# Designing a minibinder for a Nocardia Hsp90 activator homologue

Target sequence: MCDTATAIELDHYYPHPPEKVWRALTAPTLMAQWMMEPIGFEPLAGNTFEMRTRPMPGQDFSGHIHGEVLEAVAPELLRMTWNDARSDTPTGWIITWQLRPEGHGTRILFSHTGFAPDYPLMQRARSIMSPGWAAMLDNLDTVLTRAN

Starting binder sequence: VNKFFKIFEEFLELLEDTGGSKGSDYYKFLQYFQQFQKELKKIKGKKEKREEIENNSSQKMFFMMQIILMRLIAAAK

The predicted pose of the binder on its target:
Amino acid sequence: MCDTATAIELDHYYPHPPEKVWRALTAPTLMAQWMMEPIGFEPLAGNTFEMRTRPMPGQDFSGHIHGEVLEAVAPELLRMTWNDARSDTPTGWIITWQLRPEGHGTRILFSHTGFAPDYPLMQRARSIMSPGWAAMLDNLDTVLTRAN
Amino acid sequence: VNKFFKIFEEFLELLEDTGGSKGSDYYKFLQYFQQFQKELKKIKGKKEKREEIENNSSQKMFFMMQIILMRLIAAAK
Repeated sequence: MCDTATAIELDHYYPHPPEKVWRALTAPTLMAQWMMEPIGFEPLAGNTFEMRTRPMPGQDFSGHIHGEVLEAVAPELLRMTWNDARSDTPTGWIITWQLRPEGHGTRILFSHTGFAPDYPLMQRARSIMSPGWAAMLDNLDTVLTRAN
Repeated sequence: VNKFFKIFEEFLELLEDTGGSKGSDYYKFLQYFQQFQKELKKIKGKKEKREEIENNSSQKMFFMMQIILMRLIAAAK
């Protein structure tokens, strides 16, 4: 079984030092600029958090992400679970950001794992989400450019 | 920006294929997407403002999509 059938794996270079990139991944005010608004997030193993979206005017959506930080080694590694806050059924999904110094910048190795290879719905979900995560990594570049 | 529209169109197709007329979250996402497209038409020709709205809305819709997918996967077993 190939790991890519069970995972989204992305690679993105940022011309910013690892400590700056780490701050954008873990500071709530920066996370809110390229992801969702985090509630209770701290980059410490065992910490649980939620991620919320604010509805657009005239719209109402009652969903939140619920997660637990599994591993955090600043400024190198952040790994977390990724679930629907309203559900008692865990997805089995794990998000990992691994930061590697490269030249004067940082390379992120991103992964989203837990997609069952013989489950057509999960495989369609993986296919649809992969370019979405790639676009989010592009948005992170914009946030890093603005941040000091 | 067109990347997210294609992603969301594929997501809506998945919902239709899997009985996606169920649940209020599906209809809220569809309404959100239609409203987003409508708002972009109103600010046509204001490039920087248009790009800001596209990026912000796309982020939110991507996360809505993920949550809806999680619910579909949980319900399908």

The target was an Activator of Hsp90 ATPase homologue 1/2-like C-terminal domain-containing protein from Nocardia. Its site combined helical surfaces, notably Leu121 to Asn139, with loops and a strand bearing Phe61, Ile65, Trp82 and Trp93. The 77-residue binder met it with three helices.

All structures were computed, and each effect reflects a model's assessment of the interface rather than a measurement. Each round made replacements in the parent, the best binder so far, and they were carried forward only where stated.

## Round 1: Y32G, K42E, I73L

Binder Tyr32 touched target Met56 and Gln59, Lys42 had no steady partner, and Ile73 lay against target Trp93, Tyr119, Leu121 and Met122. Predicted affinity held level. Leu73 filled the same pocket despite losing a backbone hydrogen bond, while Gly32 withdrew, suggesting that the tyrosine was dispensable.

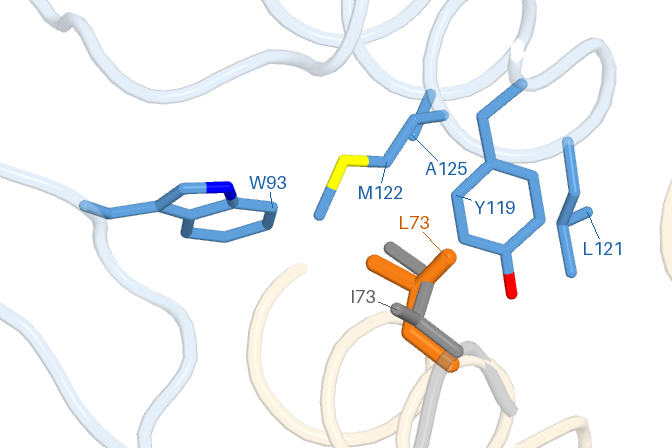
I73L beside target Trp93, Tyr119 and Leu121, with the old side chain gray, the new orange and target residues blue. Throughout, dashed lines are the polar contacts of just the one model drawn; a bond that most other predictions lack is treated as absent in the text.

## Round 2: F4L, E10D, K28A, Q59R

Binder Phe4, Glu10 and Lys28 touched target Ala135, Ile128 and Asp60/Phe61, respectively; binder Gln59 hydrogen-bonded to target Gln33 and Asn139. The variant scored alongside the parent. Arg59 bonded to the target backbone at Gln33 and Met35, perhaps offsetting contacts lost at positions 4 and 28.

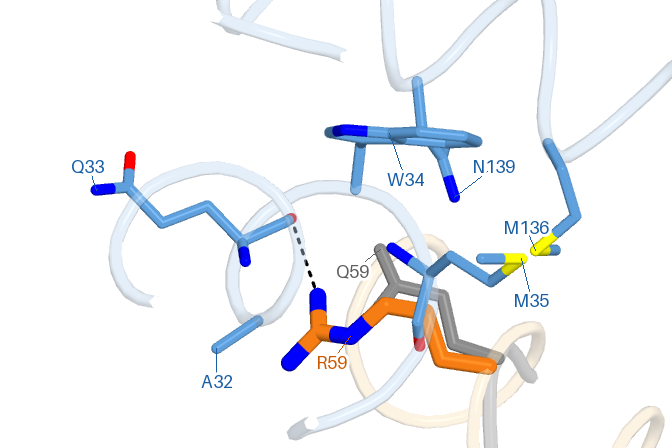
Q59R near target Gln33, Met35 and Asn139.

## Round 3: K28E, Q31S, L72V

Binder Lys28 bonded to the backbone of target Asp60, Gln31 touched target Gln59, and Leu72 grazed target Leu121. The model saw little difference. Val72 rested on Leu121, while Glu28 and Ser31 nearly lost contact, implying that this part of helix 2 contributed little.

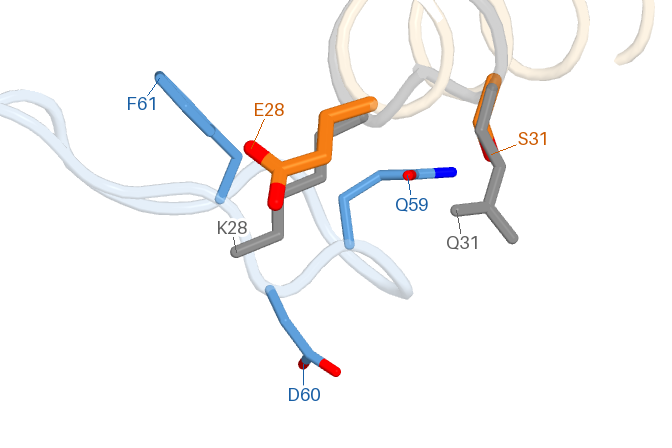
K28E and Q31S near target Gln59, Asp60 and Phe61.

## Round 4: F4L, S24D, Y32G

Binder Phe4 met target Ala135, Ser24 had no lasting contact, and Tyr32 covered target Met56 and Gln59. Performance in silico was about the same. Leu4 kept its partner and Asp24 found none; again, neither aromatic ring appeared necessary.

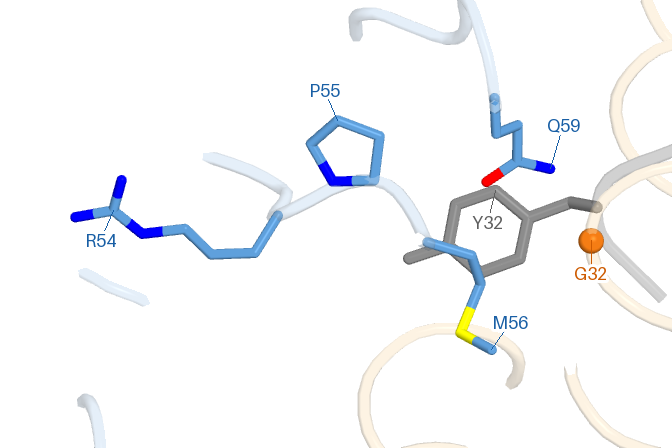
Y32G beside target Met56 and Gln59.

## Round 5: F4L, E13Q, Y32L, K60D

Besides Phe4 and Tyr32, this round replaced binder Glu13, which brushed target Arg124, and Lys60, which brushed target Thr53 and Arg54. Predicted affinity barely moved. Both leucines preserved contacts, and binder Asp60 formed a salt bridge with Arg54, a complementary pairing that brought no net gain here.

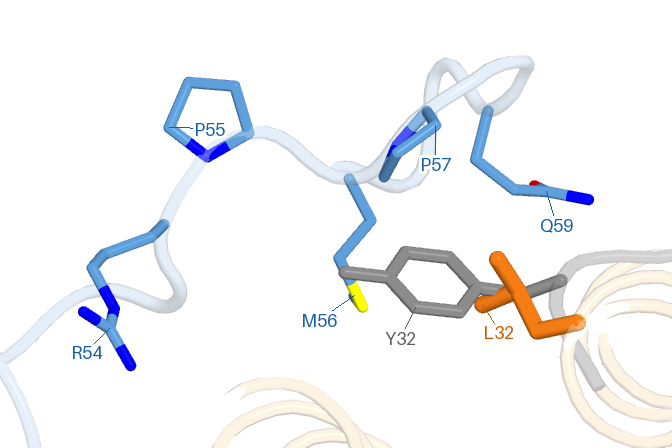
Y32L beside target Met56 and Gln59.

## Round 6: L14Q, Y32M, L69A, M70Q

Binder Leu14 and Leu69 lay along the target's 121–129 stretch, Tyr32 met target Met56, and Met70 nestled among target Ile65, Trp82, Asn83, Asp84, Thr91 and Trp93. The variant was far less likely to bind, by the model. Gln70 lost Ile65, Trp82 and Thr91, and Gln14 lost Leu121 and Ile128. Polar groups probably suited these greasy surfaces poorly, though the causes were not separated.

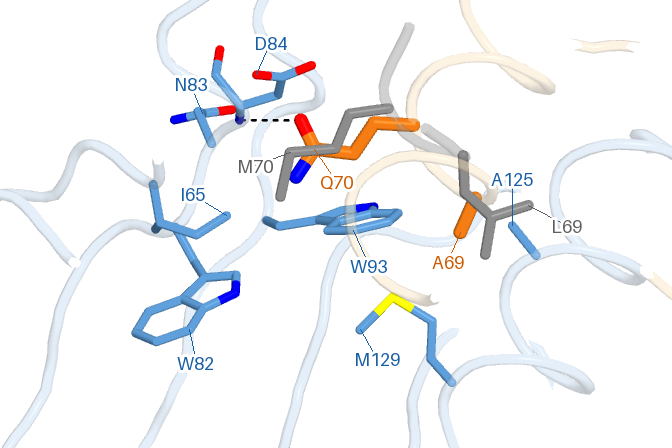
M70Q and L69A with target Ile65, Trp82, Trp93 and Met129.

## Round 7: Q35L, F63M, L69K

Binder Gln35 grazed target Gln59, Phe63 sat against target Met35, Met36, Trp82 and Met136, and Leu69 covered target Ala125 and Met129. Predicted affinity decreased. Leu35 reached target Met56, but Met63 shifted toward Thr53, keeping only Met36 of its old partners, and Lys69 brought charge to a nonpolar patch. Either could explain the decline.

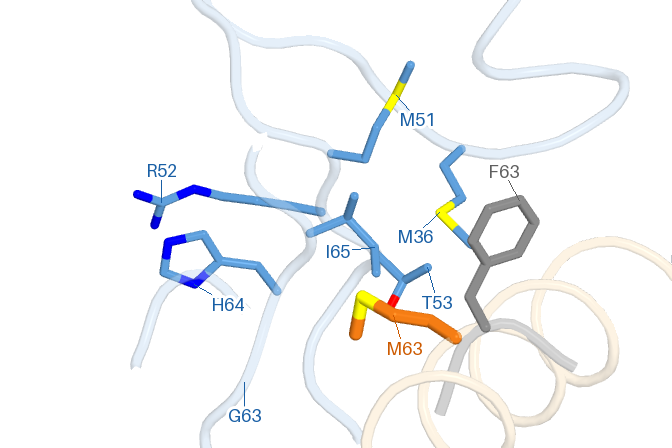
F63M near target Met36, Thr53 and His64.

## Round 8: E13Q, N55R, Q59R, I73L

Binder Glu13 and Asn55 skimmed target Arg124 and Asn139, respectively; Gln59 bonded to target Gln33 and Asn139, and Ile73 occupied the Trp93 pocket. The combination outperformed the parent in silico and replaced it. Arg55 lay against Asn139, despite nearby target Arg146, and Arg59 bonded to the target backbone at Ala32 and Met35. Only N55R had not appeared in a neutral round, making its longer reach a plausible but unproven contributor.

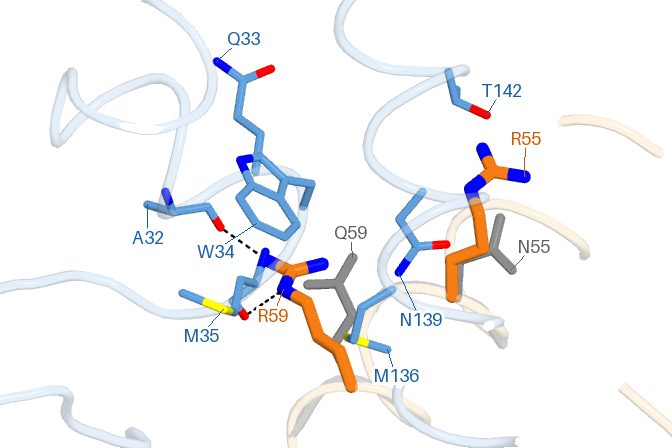
Q59R and N55R near target Ala32, Met35 and Asn139.

## Round 9: Y32A, K60D, F62V

Binder Tyr32 touched target Met56 and Gln59, Lys60 lay near target Arg54, and Phe62 spanned target Met129, Gly132, Trp133 and Met136. Predicted affinity increased, and this became the parent. Ala32 and Val62 touched less, while binder Asp60 paired with Arg54 and met Met56. Relieving like-charge repulsion may have helped, although the same salt bridge gave no gain in round 5.

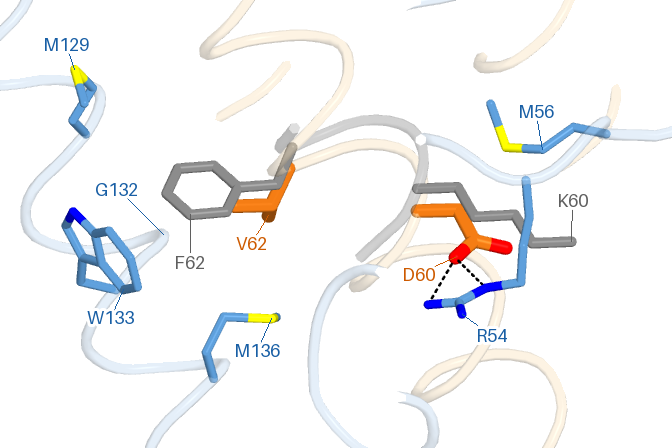
F62V and K60D with target Arg54, Met56, Gly132 and Met136.

## Round 10: V62M, F63L, L72I

Binder Val62 touched target Gly132 and Met136, Phe63 filled the methionine and tryptophan pocket, and Leu72 met target Leu121. The variant scored below the parent. Met62 kept its partners and Ile72 loosened, while Leu63 lost target Met35, Trp82, Trp133 and Met136. As in round 7, a nonaromatic side chain seemed unable to hold that pocket.

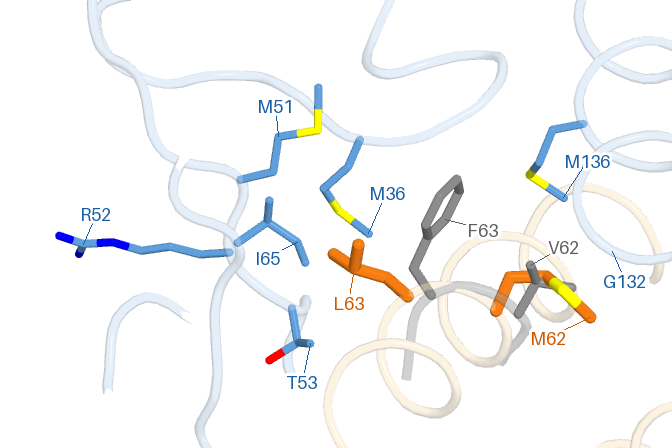
F63L and V62M near target Met36, Thr53 and Met136.

## Round 11: K3R, A32V, I67F

Binder Lys3 paired with target Asp138, Ala32 grazed target Met56, and Ile67 lay on target Phe61, Gly63, His64 and Ile65. The set was expected neither to help nor to hurt. Arg3 kept the salt bridge, Val32 regained contact, and Phe67 traded Ile65 for Asp84, suggesting room for a ring there.

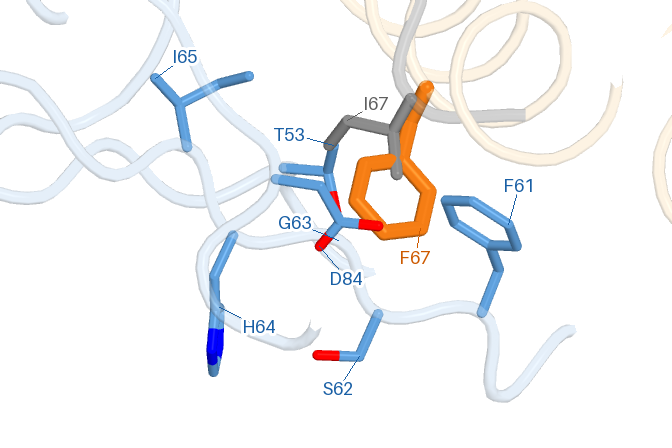
I67F beside target Phe61, His64, Ile65 and Asp84.

## Round 12: D25N, A32S, R59Y, L73F

Binder Asp25 touched target Phe61, Ala32 skimmed target Met56, Arg59 bonded to the backbone of target Gln33, and Leu73 filled the Trp93 pocket. This design underperformed in silico. Asn25 loosened, yet Tyr59 bonded to target Ala32 and Arg54, and Phe73 added Ala125. The contacts offered no clear explanation.

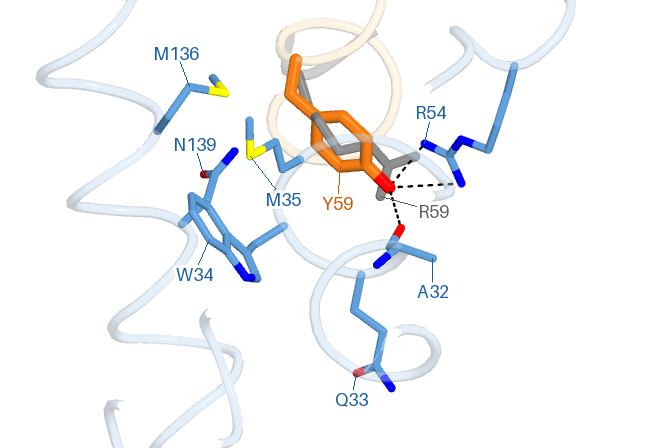
R59Y near target Ala32, Trp34 and Arg54.

## Round 13: E10D, T18Q, V62F

Binder Glu10 touched target Ile128, Thr18 brushed target Leu121, and Val62 met target Gly132 and Met136. Predicted affinity was essentially unchanged. Gln18 settled on Leu121 and Phe62 recovered target Met129 and Trp133, so valine was probably not the source of round 9's gain.

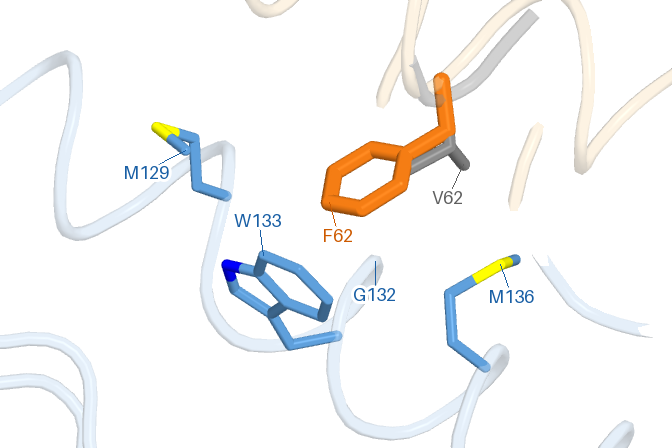
V62F against target Met129, Gly132, Trp133 and Met136.

## Round 14: F11H, Q31S, M70I

Binder Phe11 and Gln31 lightly touched target Ile128 and Gln59, respectively, while Met70 reached in to target Ile65 and Trp82. Predicted affinity fell sharply. His11 bonded to target Arg124, but Ile70 lost Ile65, Trp82 and Asn83. A shorter, branched side chain likely filled the pocket poorly, though weakened helix 1 contacts could also have mattered.

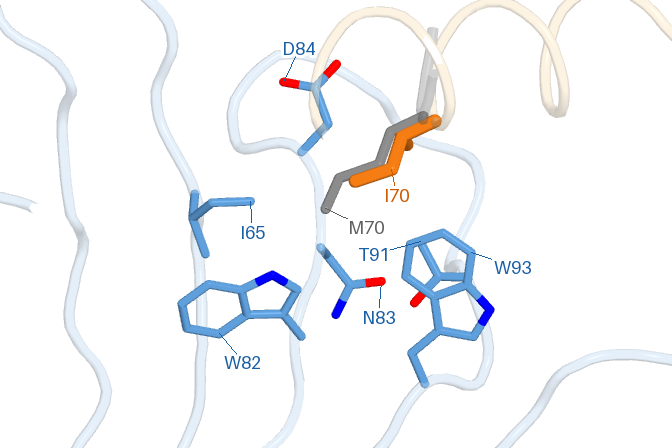
M70I among target Ile65, Trp82, Asp84 and Trp93.

## Round 15: F63W, I67F, M70F, R71M

On helix 3, binder Phe63 and Met70 flanked target Trp82, Ile67 met target Phe61, and Arg71 paired with target Asp84. The variant scored far below the parent. Trp63 kept its pocket, but Phe70 lost Trp82, Met71 lost the salt bridge, and binder Gln66 lost its hydrogen bond to Trp82. Three enlarged side chains may have crowded the site.

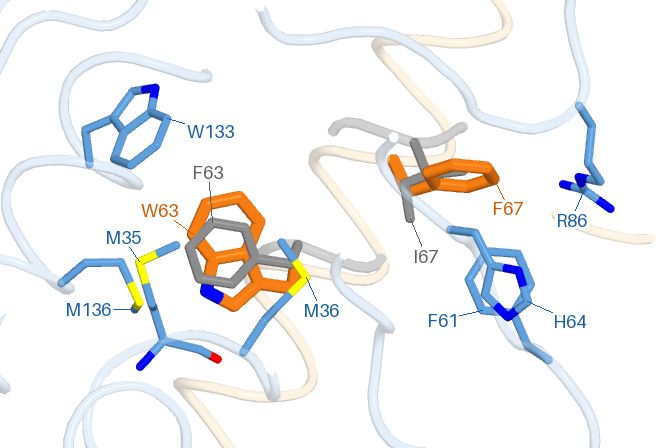
I67F and F63W near target Met35, Phe61 and Trp133.

## Round 16: Q31E, R55M, I67Y, R71P

Binder Gln31 grazed target Gln59, Arg55 lay on target Asn139 and Thr142, Ile67 covered target Phe61, and Arg71 paired with target Asp84. The model rated the variant level with the parent. Met55 kept both partners, so charge seemed unnecessary there. New hydrogen bonds, from Glu31 to target Gln59 and Tyr67 to target Arg86, perhaps compensated for the salt bridge that Pro71 lacked.

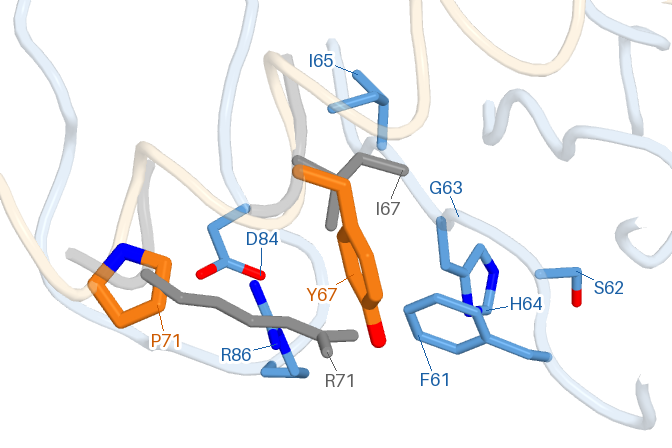
I67Y and R71P near target His64, Asp84 and Arg86.

## Round 17: L14Y, D17Y, R55W, M65I

Binder Leu14 and Met65 touched target Ile128, Asp17 paired with target Arg124, and Arg55 met target Asn139. These replacements were expected to hurt. Tyr14 kept its contacts and Trp55 added some, but Tyr17 lost the salt bridge and Ile65 pulled back. A looser hold on that target helix was a plausible cause.

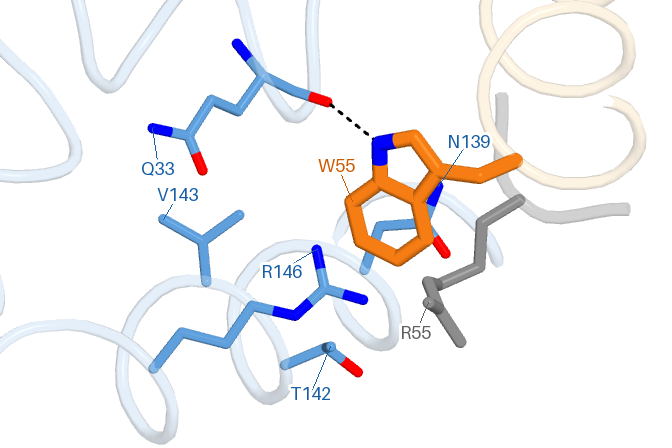
R55W near target Gln33, Asn139 and Thr142.

## Round 18: I7T, I67L, R71K

Binder Ile7 touched target Pro131, Ile67 lay along target residues 61–65, and Arg71 bonded to target Ser62 and Asp84. Binding became less likely, by the model. Thr7 shifted to target Ile128, Leu67 lost His64, and Lys71 barely reached Asp84. Unlike round 16, no new hydrogen bonds offset the losses, which may explain the difference.

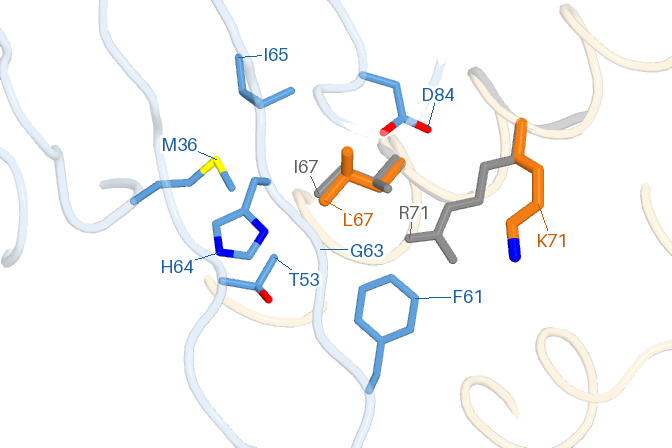
I67L and R71K near target Phe61, His64 and Asp84.

## What the target wants from a binder

The best design came from round 9 and carried E13Q, Y32A, N55R, Q59R, K60D, F62V and I73L. It scored above the start, with a confidently predicted interface.

Final binder sequence: VNKFFKIFEEFLQLLEDTGGSKGSDYYKFLQAFQQFQKELKKIKGKKEKREEIERNSSRDMVFMMQIILMRLLAAAK

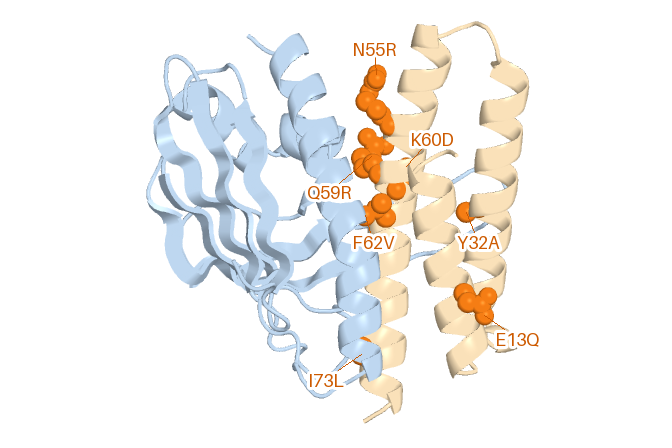
The final complex, with the target pale blue, the binder pale orange and side chains differing from the start as orange spheres.

The predictions favored an interface carried by binder helix 3, though replacements were always tested in groups. Position 70 preferred flexible, unbranched methionine between target Ile65, Trp82 and Trp93; every variant replacing it fared far worse. Position 63 preferred phenylalanine among the target's methionines and tryptophans, with binder Gln66 bonding to Trp82 nearby. Aliphatic side chains suited binder positions 14, 69 and 73.

At the edges, the predictions favored keeping binder Asp17 opposite target Arg124 and binder Asp60 opposite target Arg54, with long side chains at 55 and 59. Positions 4, 32, 62 and 67 accepted several sizes. The choices to avoid were polar groups on the greasy patches, nonaromatic residues at 63, and several bulky replacements together in the middle of helix 3.